The target is the nitrate reductase delta subunit from Sulfolobaceae.

Target sequence: MNLLEVIGDLLEYPREWIKRKETIMNLVSESLSPNKYLIFEFLKSVSNYKELDLEEIYVSTFDNSDYTTLYMTYYITGEEKSRAKTPKRGFLLAWLKSRTKVNSNELPDYLPLLLKYLSNTEDEEVKKLIQEPMKILSDRLKEKNSVFYPLVLAAYLELYGGEDRR

Starting minibinder: PTSLNRFINKLMPKLPAFQKRYGVTQDDFEKVVPMVYGGVRLFSLDEKEIDELIEKFEEKAKEYGAEKKRRGQ

Structure prediction before any mutation:
Amino acid sequence: MNLLEVIGDLLEYPREWIKRKETIMNLVSESLSPNKYLIFEFLKSVSNYKELDLEEIYVSTFDNSDYTTLYMTYYITGEEKSRAKTPKRGFLLAWLKSRTKVNSNELPDYLPLLLKYLSNTEDEEVKKLIQEPMKILSDRLKEKNSVFYPLVLAAYLELYGGEDRR
Amino acid sequence: PTSLNRFINKLMPKLPAFQKRYGVTQDDFEKVVPMVYGGVRLFSLDEKEIDELIEKFEEKAKEYGAEKKRRGQ
Repeated sequence: MNLLEVIGDLLEYPREWIKRKETIMNLVSESLSPNKYLIFEFLKSVSNYKELDLEEIYVSTFDNSDYTTLYMTYYITGEEKSRAKTPKRGFLLAWLKSRTKVNSNELPDYLPLLLKYLSNTEDEEVKKLIQEPMKILSDRLKEKNSVFYPLVLAAYLELYGGEDRR
Repeated sequence: PTSLNRFINKLMPKLPAFQKRYGVTQDDFEKVVPMVYGGVRLFSLDEKEIDELIEKFEEKAKEYGAEKKRRGQ
């Protein structure tokens, strides 16, 4: 298991991974990537949170915020969330669906889904698509002092080598 | 700007005319994308290739609209 798949799991709603936290910590410890220490920073930061508190922080950070959304196409279109999907965003979603071919209840630009896809697939087009979105998301999480910042930074450094993130 | 951005910026202004001309909706366009662009390297296009893709997209939208009309939708 590489770090991208682990980060994808940790960026899911906490109920999906919280009971596996010790297993995840052990898997991360086996990695030779220096970016594993960013994942440990996240795990340490949330170690004292009750599950419900972490879930509320997750919802506040991602689900209820246009600014730090986990849906990557919003960063490409420059749009705020709306009730209706724009034609531009619709085409990007359809394109991502056609490339990833992943059967999921989530939209195809959902970052955890894309990280798990990229953990198993060398797809330079998808990598290029989400590079700037991930940088924007990472910068915004840092600005907000979010506990999730180290996770997104780790994923960015794993994918892009990290020269632009200092 | 990336060739993806150049492609999108050329295509988006044309969509209202395609919708009216061919009787297609936004949802229909999303079904056309994989017929034309699913395997295309959108970050590696020159301007000629972008224009060719837009023309091919219009052709597929026209075909989709004609098929939709034949089915009685």

All structures here are computed, and every gain or loss in binding is a model's assessment of a variant's interface, not a measurement.

## Variant 1: I8L and F43R

Binder I8 rests against target K88, while binder F43 lies against target E125, K128 and L129, with a backbone hydrogen bond to E125. What do I8L and F43R do together?

Result: The modelled interaction gets much weaker, and the starting design remains the parent. The binder cannot be placed reliably. Arginine might be repelled by target K128, but this pair alone cannot separate the two changes.

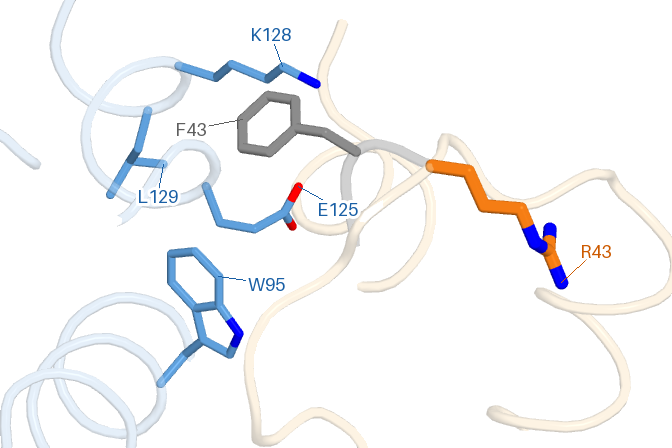
F43R overlaid on the parent's pose, with the old side chain gray, the new one orange, and target W95, E125, K128 and L129 blue. Only one of the repeated predictions is pictured each time, with dashes for its possible hydrogen bonds; the text counts only contacts that most of the models share.

## Variant 2: L11Q

L11, in the binder's first helix, contacts target F91. What follows from L11Q?

Result: The change is predicted to be deleterious and is dropped. The pose is uncertain, but a polar amide probably suits the aromatic ring less well than leucine.

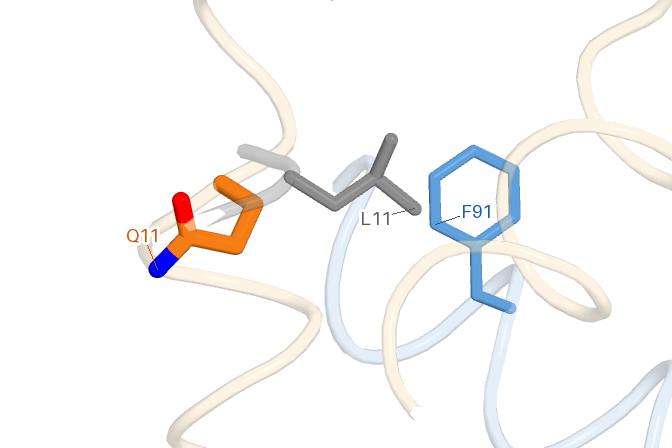
L11Q overlaid on the parent's pose, beside target F91.

## Variant 3: V40E

Binder loop residue V40 only grazes target W95, R99 and E125. How does V40E fare?

Result: Predicted binding weakens, so valine stays. No dependable pose shows how the added charge is accommodated.

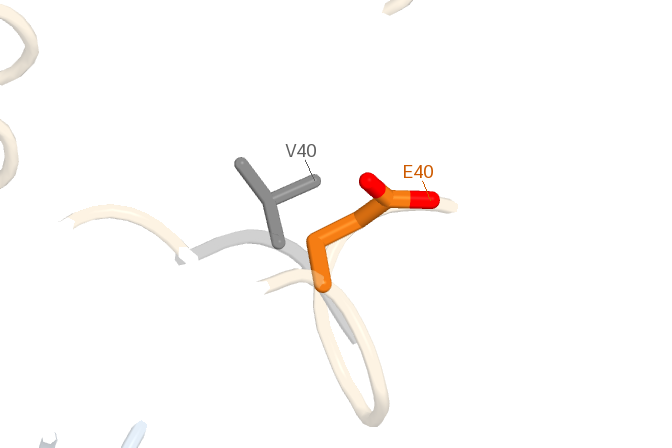
The binder's V40E change.

## Variant 4: F43Y

The binder's loop holds F43 against target E125, K128 and L129. What happens when F43Y adds a hydroxyl?

Result: The modelled interaction gets weaker, and the parent stands. Placement is uncertain, though burying a polar group near target L129 could be costly.

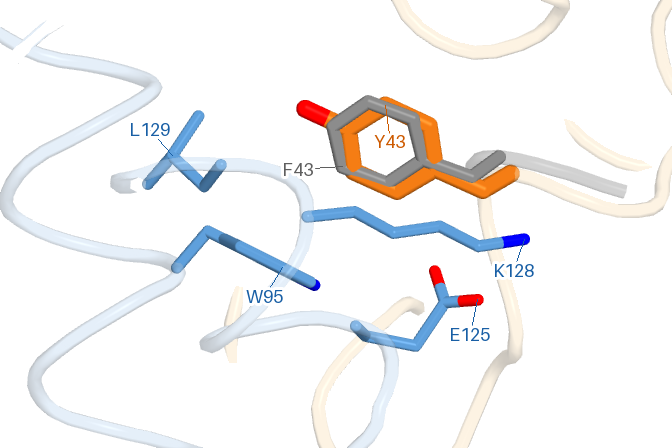
F43Y with target W95, E125, K128 and L129.

## Variant 5: L42G

Binder loop residue L42 leans on target W95 and makes a backbone hydrogen bond to target E125. What does L42G do?

Result: Glycine is predicted to be deleterious and is set aside. No clear pose emerges, plausibly because glycine removes the packing and loosens the loop.

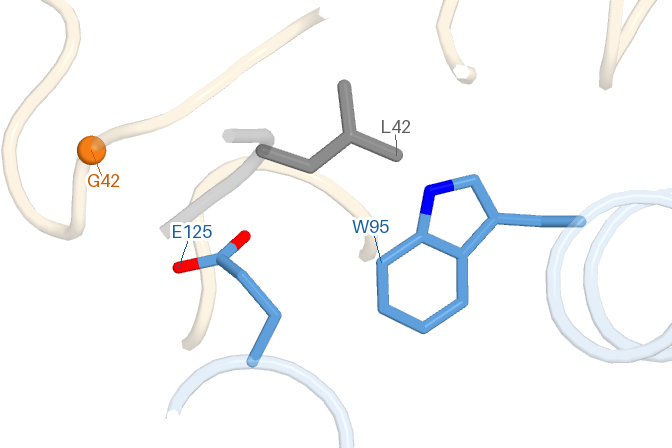
L42G overlaid on the parent's pose, with target W95 and E125.

## Variant 6: R41D and F57A

Binder loop residue R41 touches target E125, near the like charge of target K128. F57, in the binder's third helix, has no steady target contact. What comes of R41D with F57A?

Result: The pair weakens the modelled interaction and is not kept. The pose is unresolved. Lost loop packing or a less stable binder fold could outweigh any relief of charge repulsion.

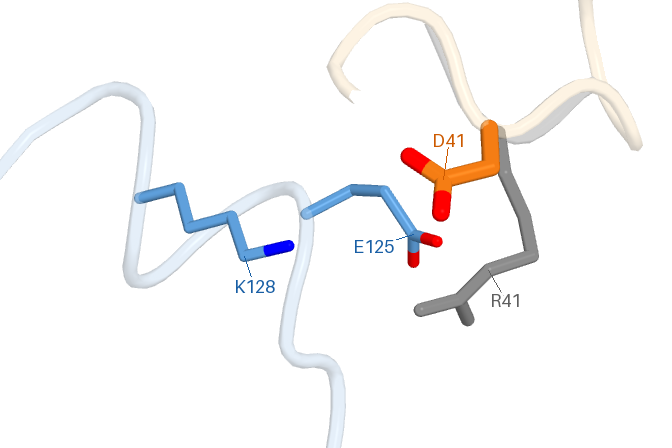
R41D with target E125 and K128.

## Variant 7: Y37A and R41L

Y37, in the binder's second helix, brushes target W95, and binder R41 meets target E125. How do Y37A and R41L combine?

Result: They are predicted to be strongly deleterious, leaving the parent unchanged. There is no trustworthy pose, and losing the ring, the arginine or both could be responsible.

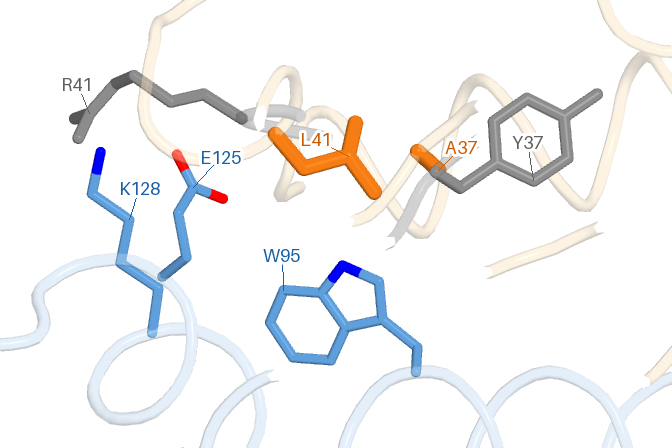
Y37A and R41L with target W95, E125 and K128.

## Variant 8: L42Y

Binder L42 sits against target W95, with a backbone hydrogen bond to target E125. What if L42Y puts a ring there?

Result: Predicted binding falls sharply, so leucine stays. The binder finds no reliable position. Since glycine also does worse, this site may need a medium-sized nonpolar side chain.

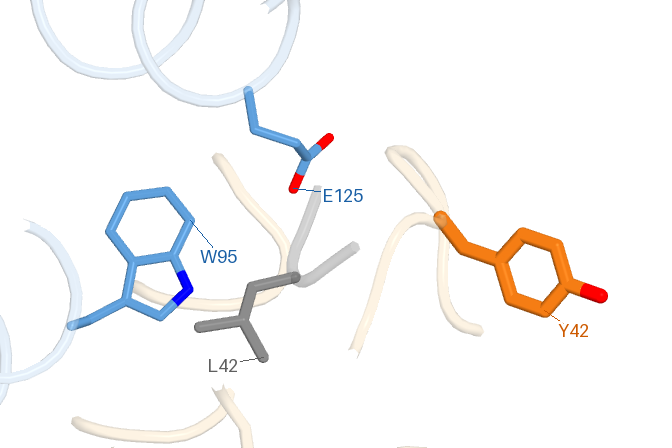
L42Y overlaid on the parent's pose, with target W95 and E125.

## Variant 9: S3A and Q26D

S3, in the binder's first helix, has no lasting target contact, while Q26, in its second, touches target P87. What is the effect of S3A with Q26D?

Result: The modelled interaction gets weaker, and neither change is kept. The shorter aspartate may lose the proline contact, but the pose is uncertain and S3A could contribute.

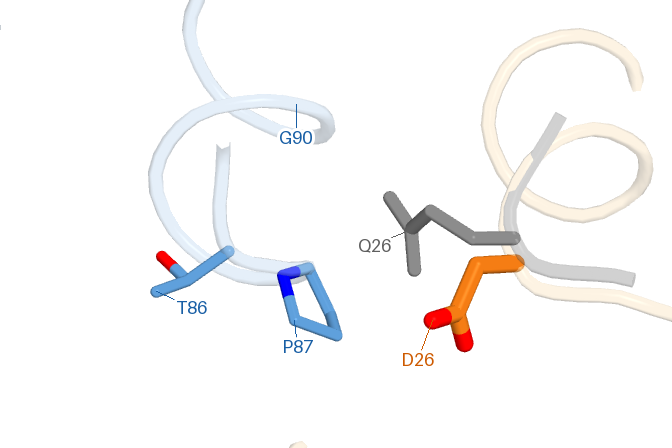
Q26D with target T86, P87 and G90.

## Variant 10: I8L

I8, in the binder's first helix, contacts target K88. What does I8L do alone?

Result: The modelled interaction gets stronger, and this variant becomes the parent. Leucine keeps the contact with target K88 and adds target F91, probably because its different branching fits better. This points to F43R as the source of the loss in variant 1.

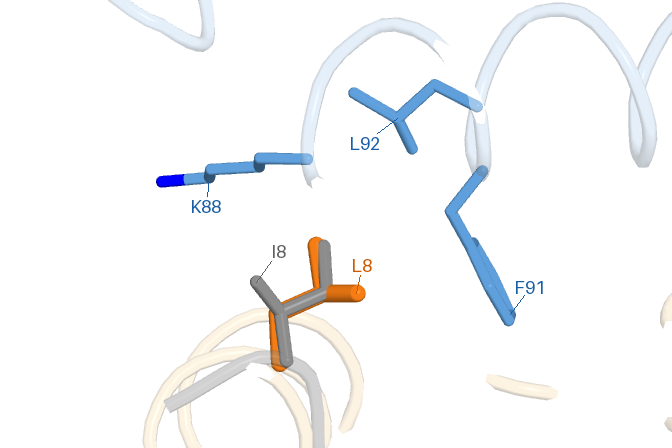
I8L with target K88, F91 and L92.

## Variant 11: V40E

In the new parent, binder V40 makes a backbone hydrogen bond to target R99. How does V40E fare here?

Result: It is again predicted to be deleterious and is dropped. The hydrogen bond persists, and no salt bridge appears. The contacts do not explain the loss.

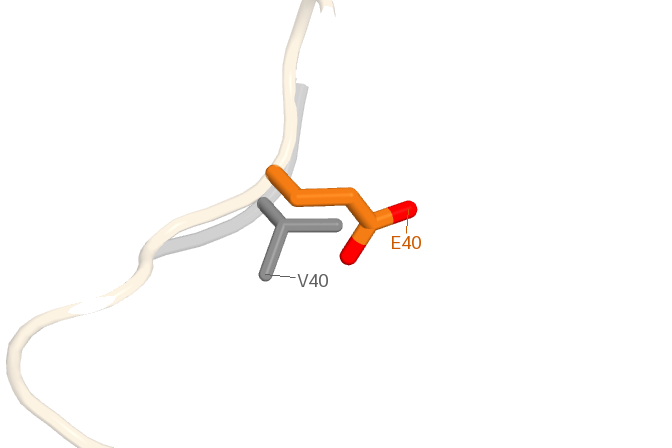
V40E in the binder's loop.

## Variant 12: E30Y

E30, in the binder's second helix, forms a salt bridge with target K85 and lies against target G90 and A94. What happens with E30Y?

Result: Predicted binding declines, so glutamate stays. Tyrosine still touches target G90 and hydrogen-bonds to the backbone of target T86, which apparently does not repay the lost salt bridge and A94 contact.

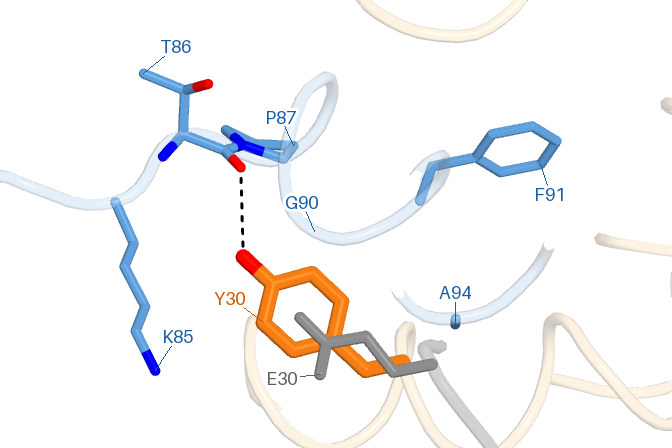
E30Y with target K85, T86, P87, G90, F91 and A94.

## Variant 13: L4R

L4, in the binder's first helix, lightly touches target L92 and L129. What does L4R bring?

Result: The modelled interaction gets far weaker, and the parent is retained. No reliable pose remains, perhaps because a long, charged side chain is poorly tolerated beside these leucines.

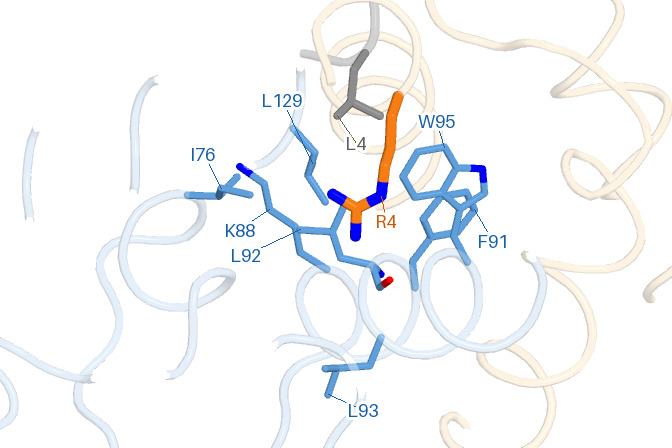
L4R overlaid on the parent's pose, with target residues including F91, L92, W95 and L129.

## Variant 14: V40M

Binder V40 is linked to target R99 by a backbone hydrogen bond. What about the longer, still nonpolar V40M?

Result: Methionine is predicted to be deleterious and is not adopted. The bond survives, so the contacts give no explanation. With glutamate also disfavored, compact valine may best support the loop's shape.

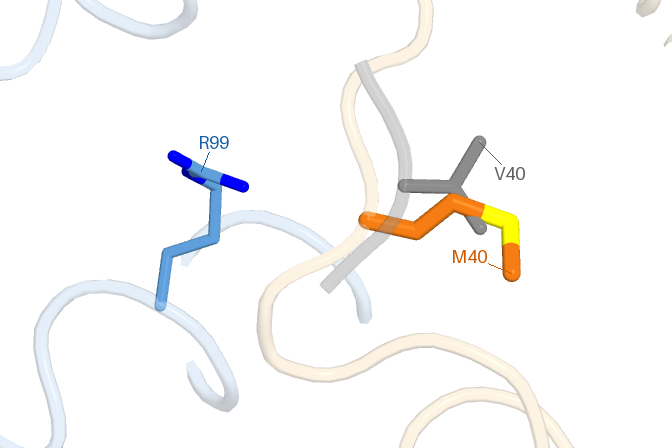
V40M with target R99.

## Variant 15: L53G

L53, in the binder's third helix, makes no steady contact with the target. What follows from L53G?

Result: The change is predicted to be beneficial and joins I8L in the parent. Glycine has no steady target contact either, but binder L4 now settles against target L92. A small shift between the binder's helices may be the reason.

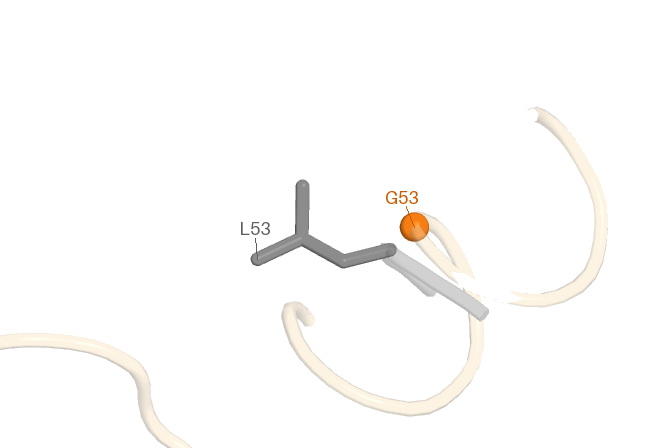
The binder's L53G change.

## Variant 16: N5E and F7M

In the binder's first helix, N5 has no regular target partner, while F7 now touches target F91. What do N5E and F7M do together?

Result: The modelled interaction strengthens, and both changes enter the parent. Methionine keeps the contact with target F91, glutamate finds no steady partner, and binder V40 loses its hydrogen bond to target R99. These contacts do not explain the gain, and neither change can be credited alone.

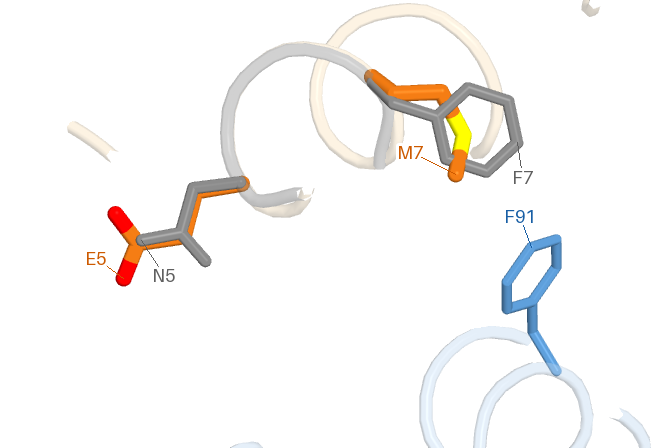
N5E and F7M with target F91.

## Variant 17: M7L

Binder M7 rests on target F91. How does M7L compare?

Result: The change is predicted to be neutral, and methionine stays. Leucine only skims the ring, suggesting some latitude in packing here.

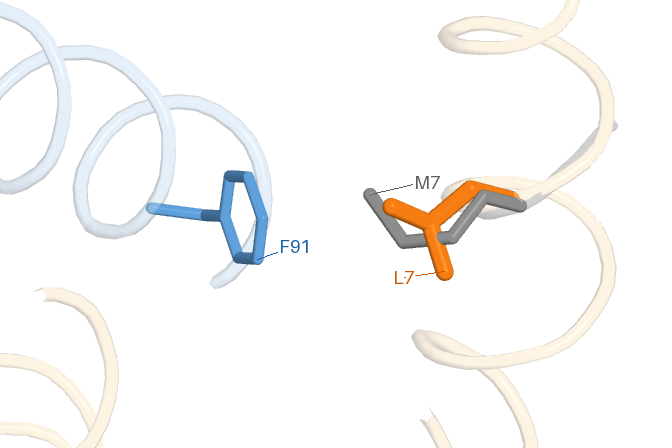
M7L with target F91.

## Variant 18: E59Q

E59, in the binder's third helix, has no consistent target contact. What happens when E59Q removes its charge?

Result: The modelled interaction is about the same, so the parent stands. Glutamine does not engage the target either, which probably explains the indifference.

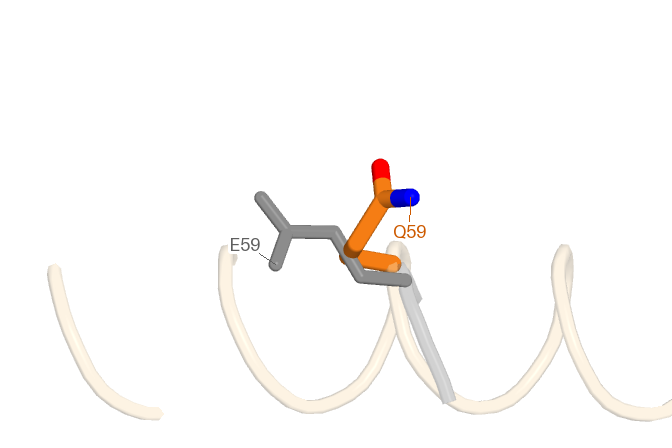
The binder's E59Q change.

## Variant 19: K69R

Binder K69, further along the third helix, also lacks a steady target partner. What does K69R do?

Result: Predicted binding is essentially unchanged, and lysine is kept. Arginine preserves the charge and gains no lasting contact, so the interface is probably undisturbed.

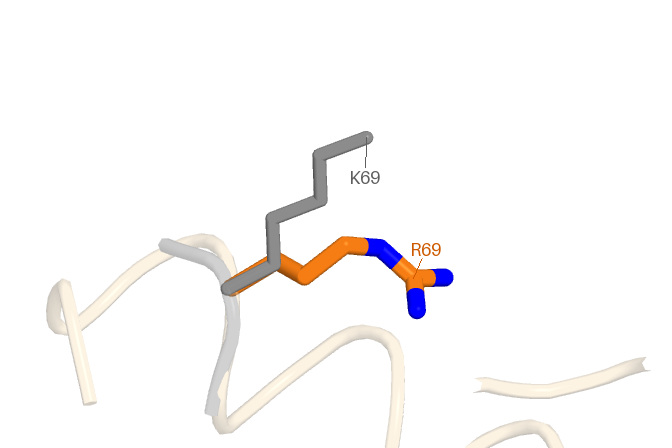
The binder's K69R change.

## The final design and what the target favors

Variant 16 is the best overall. It carries N5E, F7M, I8L and L53G, has a confidently modelled interface, and is predicted to bind much more strongly than the starting design.

Final sequence: PTSLERMLNKLMPKLPAFQKRYGVTQDDFEKVVPMVYGGVRLFSLDEKEIDEGIEKFEEKAKEYGAEKKRRGQ

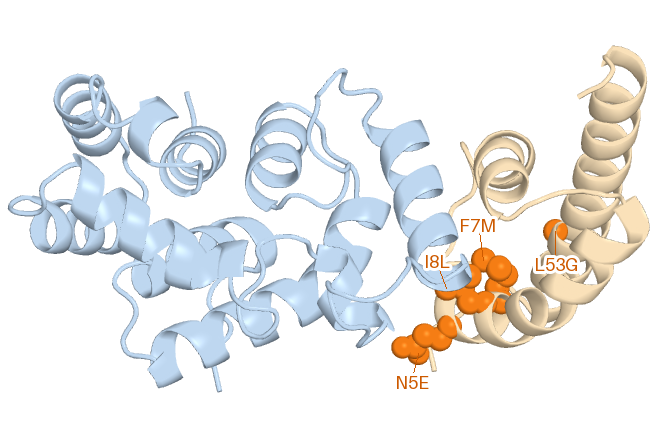
The final complex, with the target pale blue, the binder pale orange, and side chains that differ from the start as orange spheres.

The predictions favor nonpolar cover for target F91 and W95. Binder M7, L8, L11, M12, V33, Y37 and L42 all meet F91, and V33 and L42 also lie against W95. Leucine is preferred to isoleucine at binder position 8, to glutamine at 11, and to glycine or tyrosine at 42. Position 7 accepts methionine or leucine.

Polar contacts border this patch. Binder E30 pairs with target K85, and binder Q26 hydrogen-bonds to the backbone of target K85 and T86. In the binder's loop, R41 touches target E125, while L42 and F43 make backbone hydrogen bonds to it. That loop does best in the model with valine at 40 and phenylalanine at 43. Away from the interface, glycine is favored over leucine at binder position 53.

The predictions argue against arginine at binder position 4, added polarity at 11 or 43, longer side chains at 40, large size changes at 42, and giving up the salt bridge at 30.